Mutating a minibinder against a bacterial InsH transposase domain protein

The target is a bacterial transposase InsH N-terminal domain-containing protein.

Target sequence: MRGSKNRQSAMFYAIRTEHFVPADHPLRPIKKMVDAELARLNDRFNAAYSNIGRPSVPPEHLIKATLLQALYSIRSERKLCEDIAADMRLRWFLDMKPDDPVFDHSTFTKNRDRFHEHGLM

Starting binder: MLNPIRRLFKRLAKKTNGFMSAVFAVAAMTVRSDDDDDDDEEIEYYDETIRKLERELRNPNTTDDERRLLRRMLARAKRLRRRRRR

Backbone model:
Amino acid sequence: MRGSKNRQSAMFYAIRTEHFVPADHPLRPIKKMVDAELARLNDRFNAAYSNIGRPSVPPEHLIKATLLQALYSIRSERKLCEDIAADMRLRWFLDMKPDDPVFDHSTFTKNRDRFHEHGLM
Amino acid sequence: MLNPIRRLFKRLAKKTNGFMSAVFAVAAMTVRSDDDDDDDEEIEYYDETIRKLERELRNPNTTDDERRLLRRMLARAKRLRRRRRR
């Protein structure tokens, strides 16, 4: 800390998506619960996909995006993808960086249908 | 043919209470059930979820932000139920 450049130290902080989410935002407890459950299910997802191939949209993203559709009553996958692209809070919920590409809505629909179709294999 | 996403959301709805439970219950409704699912059980789940949403709207501890979200979720849940009923 000696020879400190206080203004320069503040310049090292990157803007993170979490900074856009108020501490009391209703998504925070939901994210905590879902993330814990997804961590428990990781091995089962890996086993399921070894039989049918890895999907282009990760199962974690499918699950969380579906939850956003429910919470915000977003019926269109196209609208959902547009909202994720434009909203740092939704990117935070999905653990996406501000510059990560958002999956295409038709790809999202196909992956959800394929996951449903192959859930027994 | 069980839908694992739907089962996850149903499990989370049971593990939680209040607003969060209602959100997970609606999420389960938005995921299409398999053709093998019992239609009577699915209709009952829609009715149970709607009652849960209405209960939370009557809860005095529900925040204004939560109430706005619950109203939209309730409207959608009722539309989904109408599609299931003939």
């Amino acid at each position: 800390m000696r020879g400190s450049k206080n203004r320069q130290s503040a310049m090292f902080y990157a803007i993170r998506t979490e900074h856009f989410v108020p501490a009391d935002h209703p998504l925070r407890p939901i994210k905590k619960m879902v993330d814990a459950e997804l961590a428990r299910l990781n091995d089962r997802f890996n086993a399921a996909y070894s039989n049918i191939g890895r999907p282009s949209v990760p199962p974690e993203h499918l699950i969380k995006a579906t939850l956003l559709q429910a919470l915000y009553s977003i019926r269109s996958e196209r609208k959902l993808c547009e909202d994720i692209a434009a909203d740092m809070r939704l990117r935070w919920f999905l653990d996406m960086k501000p510059d990560d590409p958002v999956f295409d809505h038709s790809t999202f629909t196909k992956n959800r249908d394929r996951f449903h179709e192959h859930g027994l294999m | 043919m069980l839908n694992p996403i739907r089962r996850l959301f149903k499990r989370l709805a049971k593990k939680t209470n209040g607003f969060m439970s209602a959100v997970f219950a609606v999420a389960a409704m938005t995921v299409r059930s398999d053709d093998d699912d019992d239609d009577d059980e699915e209709i009952e789940y829609y009715d149970e979820t709607i009652r849960k949403l209405e209960r939370e709207l009557r809860n005095p501890n529900t925040t204004d932000d939560e109430r706005r979200l619950l109203r939209r979720m309730l409207a959608r849940a009722k539309r989904l139920r109408r599609r299931r009923r003939r």

All structures here are computed, and each effect on binding is a prediction drawn from them, not a measurement.

1. What does R32Q/R76I do to the starting binder? Its loop residue Arg32 only grazes the target's His116, while Arg76, in helix 4, hydrogen-bonds to the target's Gln69 backbone and rests against Ser73 and Arg75. Predicted binding is much weaker, so the start remains the running best. Gln32 finds no lasting partner, and Ile76 just brushes the target's Ala70 and Ser73. A branched hydrocarbon may suit this polar edge poorly, though the two mutations cannot be separated.

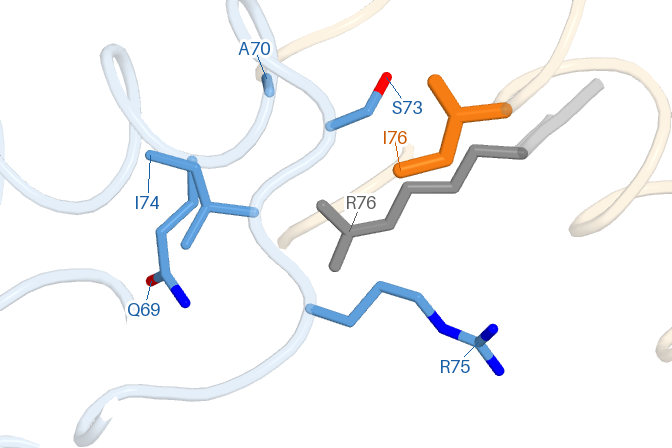
R76I near the target's Gln69, Ser73 and Arg75, with the old side chain in gray, the new one in orange and target residues in blue. Throughout, dashed lines are the polar contacts of just the one model drawn; only those that persist from model to model count as bonds in the text.

2. How does F24V/R79E fare? The binder's Phe24, in helix 2, lies against the target's Ile30, Met33, Val34 and Leu67, and its Arg79, in helix 4, sits near the target's like-charged Arg75. Predicted binding is essentially unchanged, and neither mutation is kept. Val24 hardly reaches Met33 and Leu67, while Glu79 forms a salt bridge with Arg75. Turning repulsion into attraction may offset the lost packing.

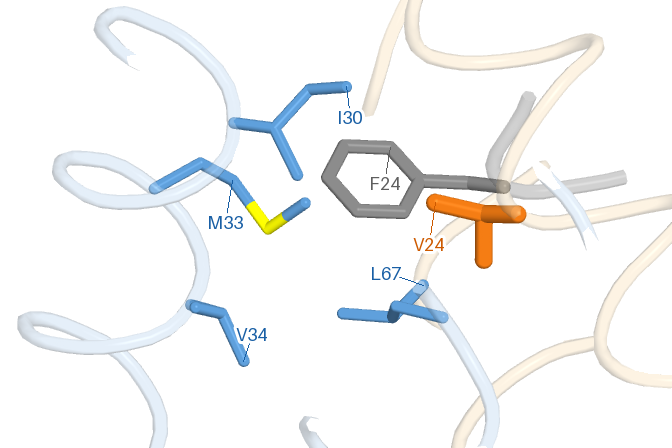
F24V beside the target's Ile30, Met33, Val34 and Leu67.

3. What follows from P4F/M20V? Pro4, in the binder's helix 1, touches the target's Phe115, and Met20, in helix 2, touches the target's Pro29 and Met33. The predicted effect is positive, and this design becomes the running best. Phe4 reaches the target's Leu41 and Phe45, and Val20 settles against Pro29 and Ile30. The aromatic ring plausibly covers hydrophobic surface that proline could not reach, but the valine may share the credit.

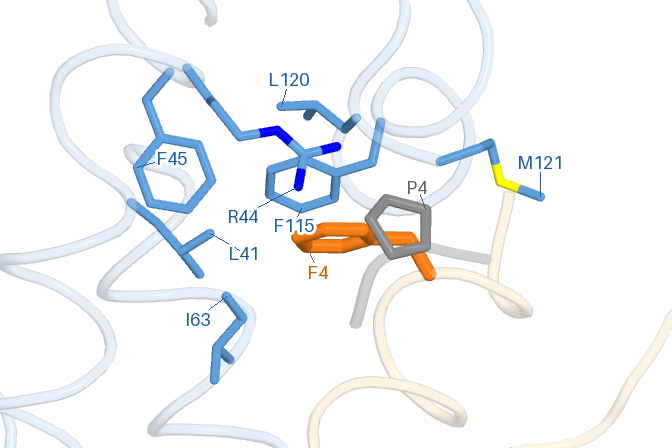
P4F among the target's Leu41, Phe45 and Phe115.

4. Does R11N/V31S/L69W help or hurt? The binder's Arg11, in helix 1, forms a salt bridge with the target's Glu37, and its loop residue Val31 skims the target's Thr66. Leu69, in helix 4, rests on the target's Pro26, Leu71 and Tyr72. The combination is predicted to diminish binding and is dropped. Asn11 has no stable contact, Ser31 still skims Thr66, and Trp69 trades Pro26 for the target's Leu27. The lost charge pair is one likely cost.

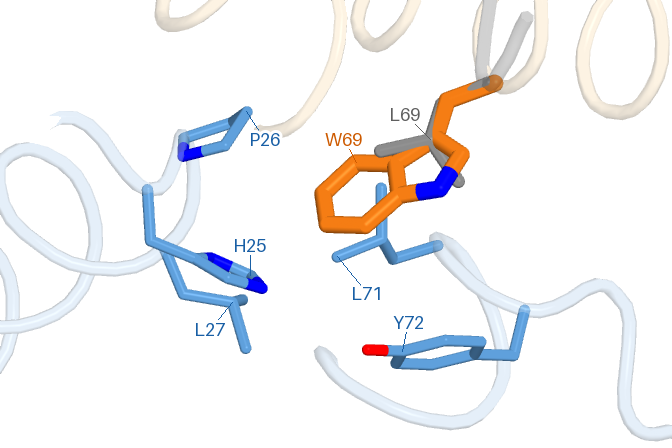
L69W next to the target's Pro26, Leu27, Leu71 and Tyr72.

5. What happens with L2W/F24S/V31H? The binder's Leu2, in helix 1, and Val31 lightly touch the target's Arg112 and Thr66 respectively, while Phe24 covers the patch around the target's Met33 and Leu67. This is a far poorer predicted binder and is discarded. Trp2 packs against Thr66 and Arg112, and His31 against Thr66, but Ser24 merely grazes Met33. A small polar residue probably leaves the hydrophobic patch poorly covered, and unlike in step 2, no new salt bridge compensates.

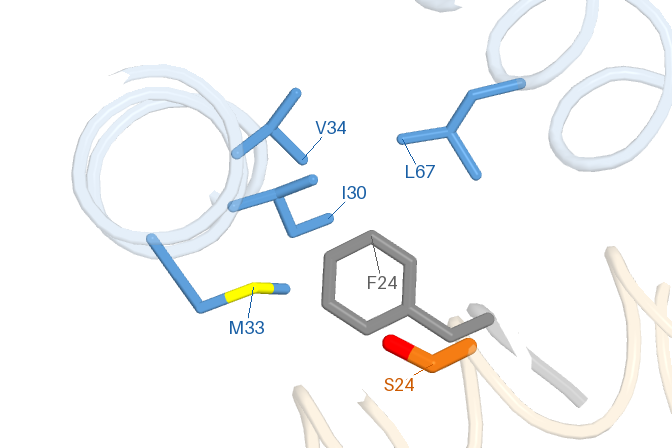
F24S facing the target's Ile30, Met33, Val34 and Leu67.

6. Where does L2P/R72E/R76H lead? Leu2 brushes the target's Arg112. In the binder's helix 4, Arg72 brushes the target's Ser73, and Arg76 leans on that serine while hydrogen-bonding to the target's Gln69 backbone. The predicted effect is neutral, so the running best stands. Pro2 grazes the target's Met121, Glu72 gains a backbone hydrogen bond with Ser73, and His76 keeps only the packing on Ser73. The bond to Gln69 seems dispensable, so its loss alone is unlikely to explain step 1.

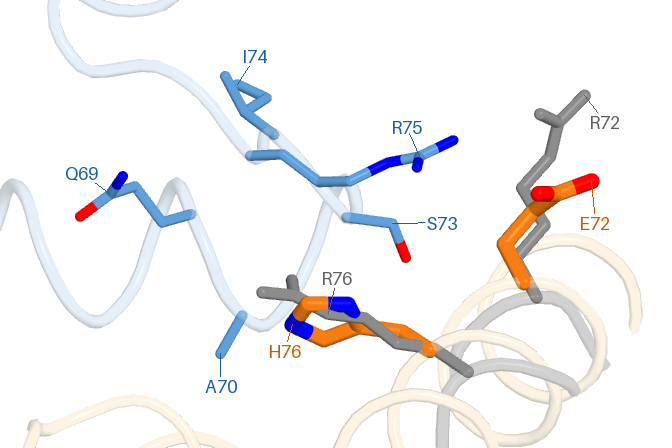
R76H and R72E near the target's Gln69, Ser73 and Arg75.

7. What is the effect of L69I/R86Q? The binder's Leu69 contacts the target's Pro26, Leu71 and Tyr72, whereas Arg86, at the binder's C-terminus, has no regular partner. Predicted binding stays about level, and the pair is not adopted. Ile69 keeps Pro26 and Leu71 but loses Tyr72, and Gln86 likewise makes no steady contact. A hydrophobic side chain of the same size appears to serve about equally well here.

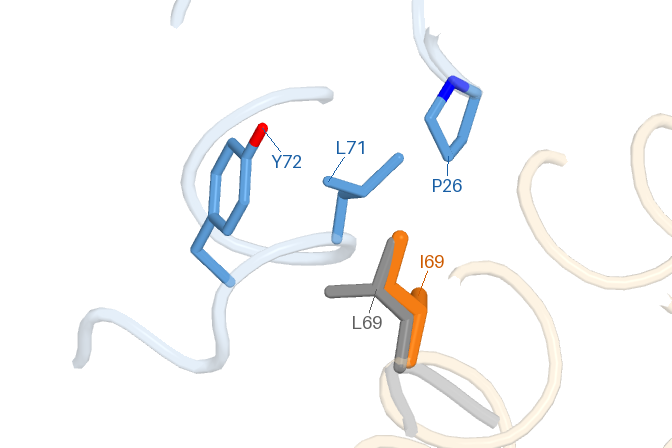
L69I against the target's Pro26, Leu71 and Tyr72.

8. How does the design respond to L8D/V23W? Leu8, in the binder's helix 1, packs against the target's Glu37 and Ile63, and Val23, in helix 2, against the target's Ile30 and Leu71. The predicted effect is strongly negative, and both mutations are rejected. The complex cannot be modelled with confidence, so the new contacts are unknown. An acid near Glu37 could be repelled, and tryptophan could be too large for the valine's place, but both ideas are conjecture.

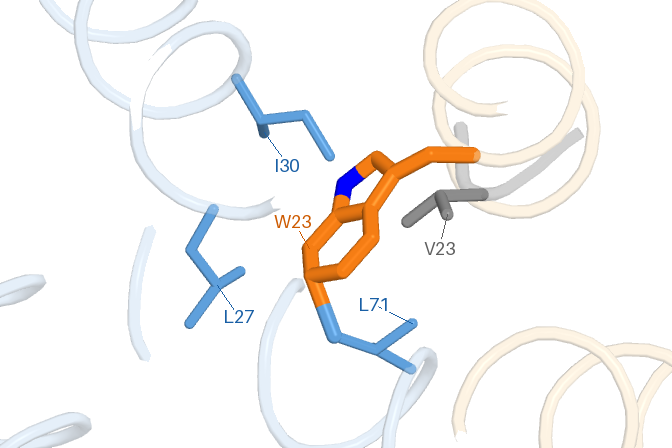
V23W with the target's Leu27, Ile30 and Leu71.

9. What about N3D/R11K/V20I? In the running best, Asn3 in helix 1 has no steady target contact, Arg11 pairs with the target's Glu37, and Val20 touches the target's Pro29 and Ile30. Predicted binding is weaker, and the changes are left behind. Asp3 remains without a partner, Lys11 preserves the salt bridge, and Ile20 keeps the valine's neighbours. These contacts do not explain the decline, though binder helix 4 does lose some packing on the target's Pro26 and Leu71.

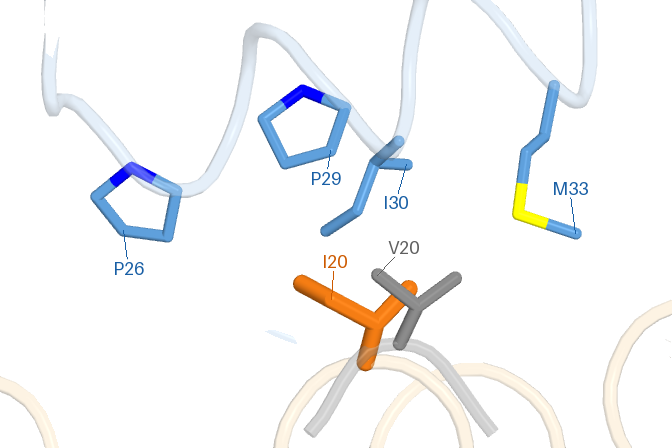
V20I beside the target's Pro29 and Ile30.

10. What does L8D/M73L bring? The binder's Leu8 sits against the target's Glu37 and Ile63, and its Met73, in helix 4, against the target's Leu71. The pair is predicted to diminish binding sharply and is set aside. Leu73 retains the methionine's contact, while Asp8 loses the leucine's packing and puts a negative charge close to Glu37. Since L8D also appears in step 8, the aspartate is the likelier cause.

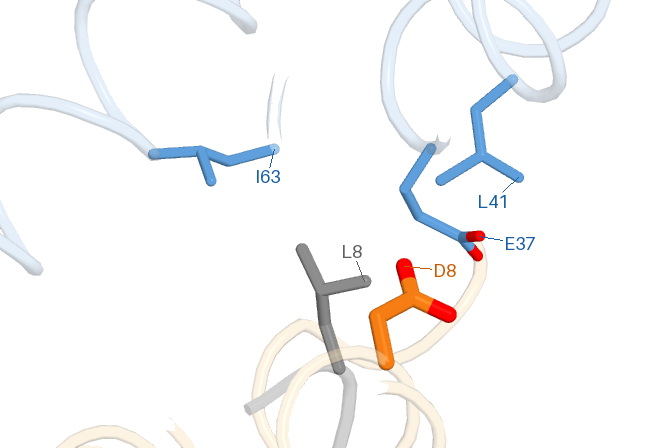
L8D near the target's Glu37, Leu41 and Ile63.

11. How does F4Y/L8M/R72Y compare with the running best? The binder's Phe4 rests on the target's Leu41 and Phe45, Leu8 on the target's Glu37 and Ile63, and Arg72 only lightly on the target's Ser73. The result is a poorer predicted binder, so nothing carries forward. Met8 and Tyr72 reproduce the old contacts, but Tyr4 keeps Leu41 and loses Phe45. Its added hydroxyl may fit badly among these hydrophobic side chains.

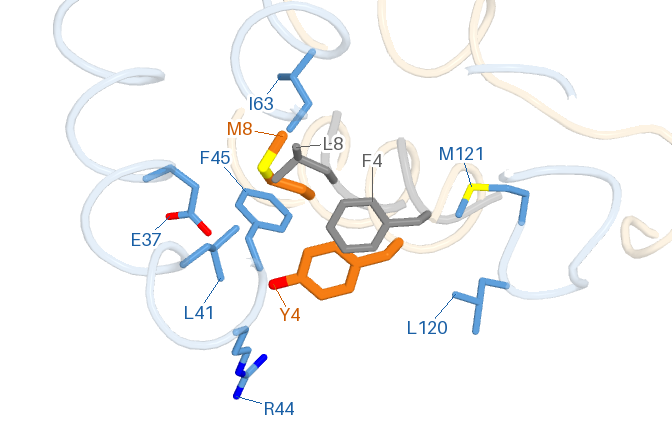
F4Y and L8M with the target's Glu37, Leu41, Phe45 and Ile63.

12. What comes of V23Y/F24W? These neighbours in binder helix 2 both touch the target's Ile30, with Val23 also meeting Leu71 and Phe24 meeting Met33, Val34 and Leu67. Predicted binding is far weaker, and the running best is retained. Trp24 keeps those partners, while Tyr23 adds packing on Leu67 and a hydrogen bond to its backbone. However, the binder's Phe4 loses the target's Phe45, and its Leu8 loses Ile63. The extra bulk may be displacing helix 1.

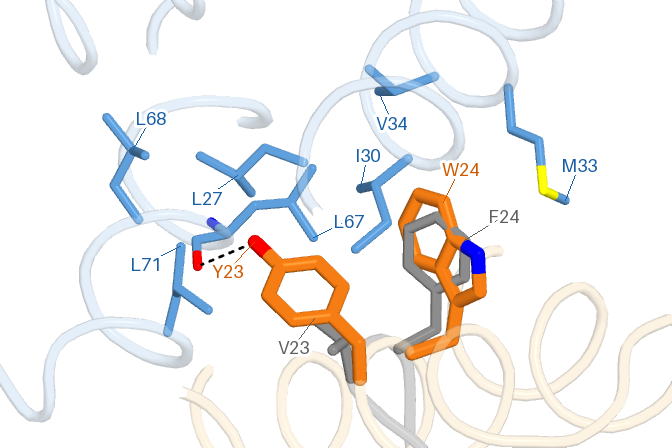
F24W and V23Y among the target's Ile30, Met33, Val34, Leu67 and Leu71.

13. Is F4Y/F9W/T16V a gain or a loss? The binder's Phe4 contacts the target's Leu41 and Phe45. Phe9, also in helix 1, lies on the target's Ile63, Thr66 and Leu67, and loop residue Thr16 on the target's Met33. The predicted effect is negative, and the set is not kept. Val16 holds Met33 and Trp9 now hydrogen-bonds to Thr66, but Tyr4 shifts to the target's Leu120 and Met121, and the binder's Leu8 loses Ile63. Larger aromatics may unsettle the packing of this helix.

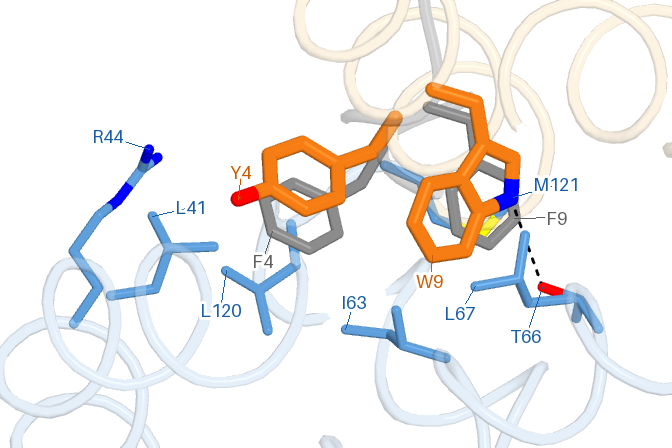
F4Y and F9W near the target's Leu41, Ile63, Thr66, Leu67, Leu120 and Met121.

14. What does M1F/F24W/V31K do? The binder's N-terminal Met1 touches the target's His116 and Met121, Phe24 covers the target's Ile30, Met33, Val34 and Leu67, and Val31 skims the target's Thr66. This design is a much poorer predicted binder and is dropped. Phe1 moves to the target's Leu62 and Phe115, Lys31 has no lasting contact, and Trp24 keeps only Val34 and Leu67. Together with step 12, this suggests that tryptophan is oversized for position 24, although it is never tested alone.

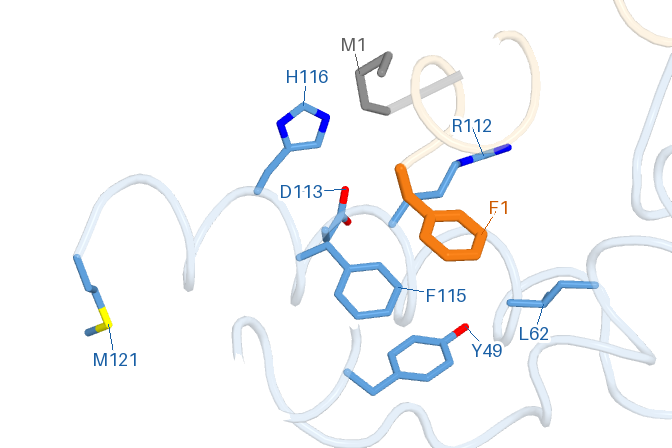
M1F among the target's Leu62, Phe115, His116 and Met121.

15. How does V23A/V26A/E44R turn out? In binder helix 2, Val23 packs against the target's Ile30 and Leu71, and Val26 grazes the target's Ala70. Glu44, in helix 3, has no steady target contact. The mutations are predicted to boost binding, and this design becomes the running best. Ala23 touches only Ile30, and neither Ala26 nor Arg44 has a regular partner. Elsewhere, the binder's Met1, Ile5 and Leu12 gain the target's Arg112, Thr66 and Met33 respectively, while some other contacts lapse. Smaller side chains may let the helices seat better, though the charge reversal could also contribute.

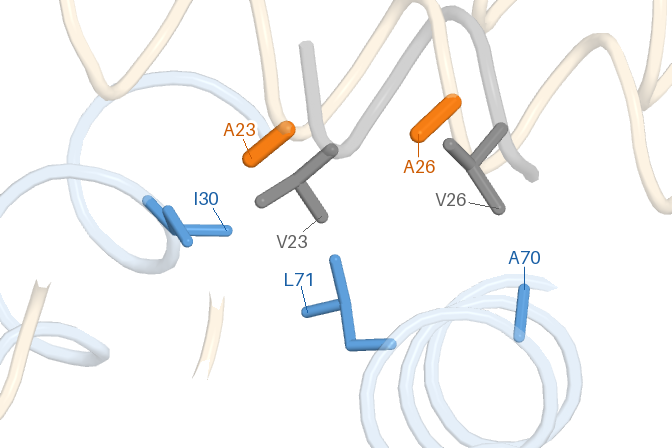
V23A and V26A facing the target's Ile30, Ala70 and Leu71.

16. What results from F9S/A23K? The binder's Phe9 now lies on the target's Ile63 and Leu67, and its Ala23 on the target's Ile30. Predicted binding is very much weaker, so the running best holds. The binder is modelled in a different pose, where neither Ser9 nor Lys23 makes steady contact. Polar replacements at these hydrophobic sites probably undermine the original arrangement.

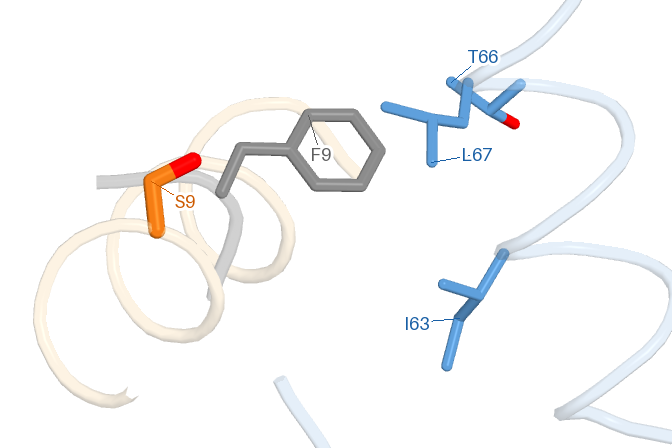
F9S beside the target's Ile63, Thr66 and Leu67.

17. How does L8W/F9V/L12M fare? Along binder helix 1, Leu8 touches the target's Glu37 and Ile63, Phe9 touches Ile63 and Leu67, and Leu12 touches Met33, Val34 and Glu37. The trio is predicted to diminish binding and is not retained. Trp8 extends to the target's Val34, Leu38 and Leu41, but Val9 loses Ile63 and Met12 loses Val34. The binder's Arg11 also loses its salt bridge, and its Phe4 loses the target's Phe45. The tryptophan's wider reach apparently fails to make up for these losses.

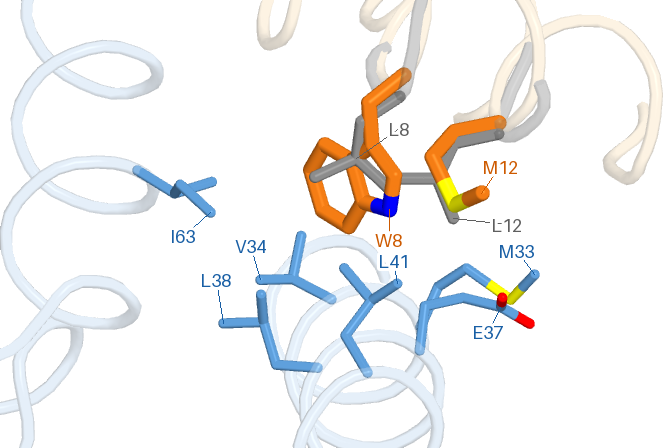
L8W and L12M with the target's Met33, Val34, Glu37, Leu38, Leu41 and Ile63.

The best design overall comes from step 15 and carries P4F/M20V/V23A/V26A/E44R. It is a better predicted binder than the start, and its interface is modelled with confidence.

Final binder: MLNFIRRLFKRLAKKTNGFVSAAFAAAAMTVRSDDDDDDDEEIRYYDETIRKLERELRNPNTTDDERRLLRRMLARAKRLRRRRRR

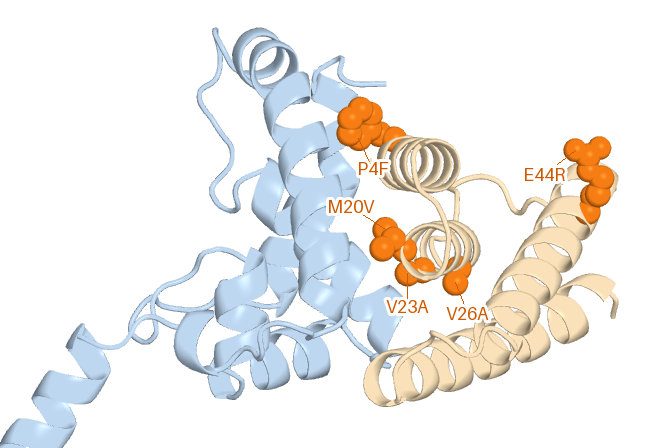
The whole final complex, with the target in pale blue, the binder in pale orange and the side chains that differ from the start as orange spheres.

What does this target want from a binder? The predictions favor closely fitted hydrophobic side chains, though every inference rests on mutations made in groups. In binder helix 1, that means phenylalanine at position 4, which finishes against the target's Phe45, Leu120 and Met121, and Ile5, Leu8, Phe9 and Leu12 over the target's Met33, Val34, Ile63 and Leu67. The binder's Arg11 and Lys15 supply positive charge for the target's Glu37.

In binder helix 2, the favored pattern is Phe19 and Phe24 around the target's Ile30, with compact residues at 20, 23 and 26. Helix 4 appears more tolerant, accepting leucine or isoleucine at 69 near the target's Pro26. The predictions argue against an acid at binder position 8, tyrosine at 4, bulky or charged residues at 23, tryptophan at 24, and serine in place of Phe9 or Phe24.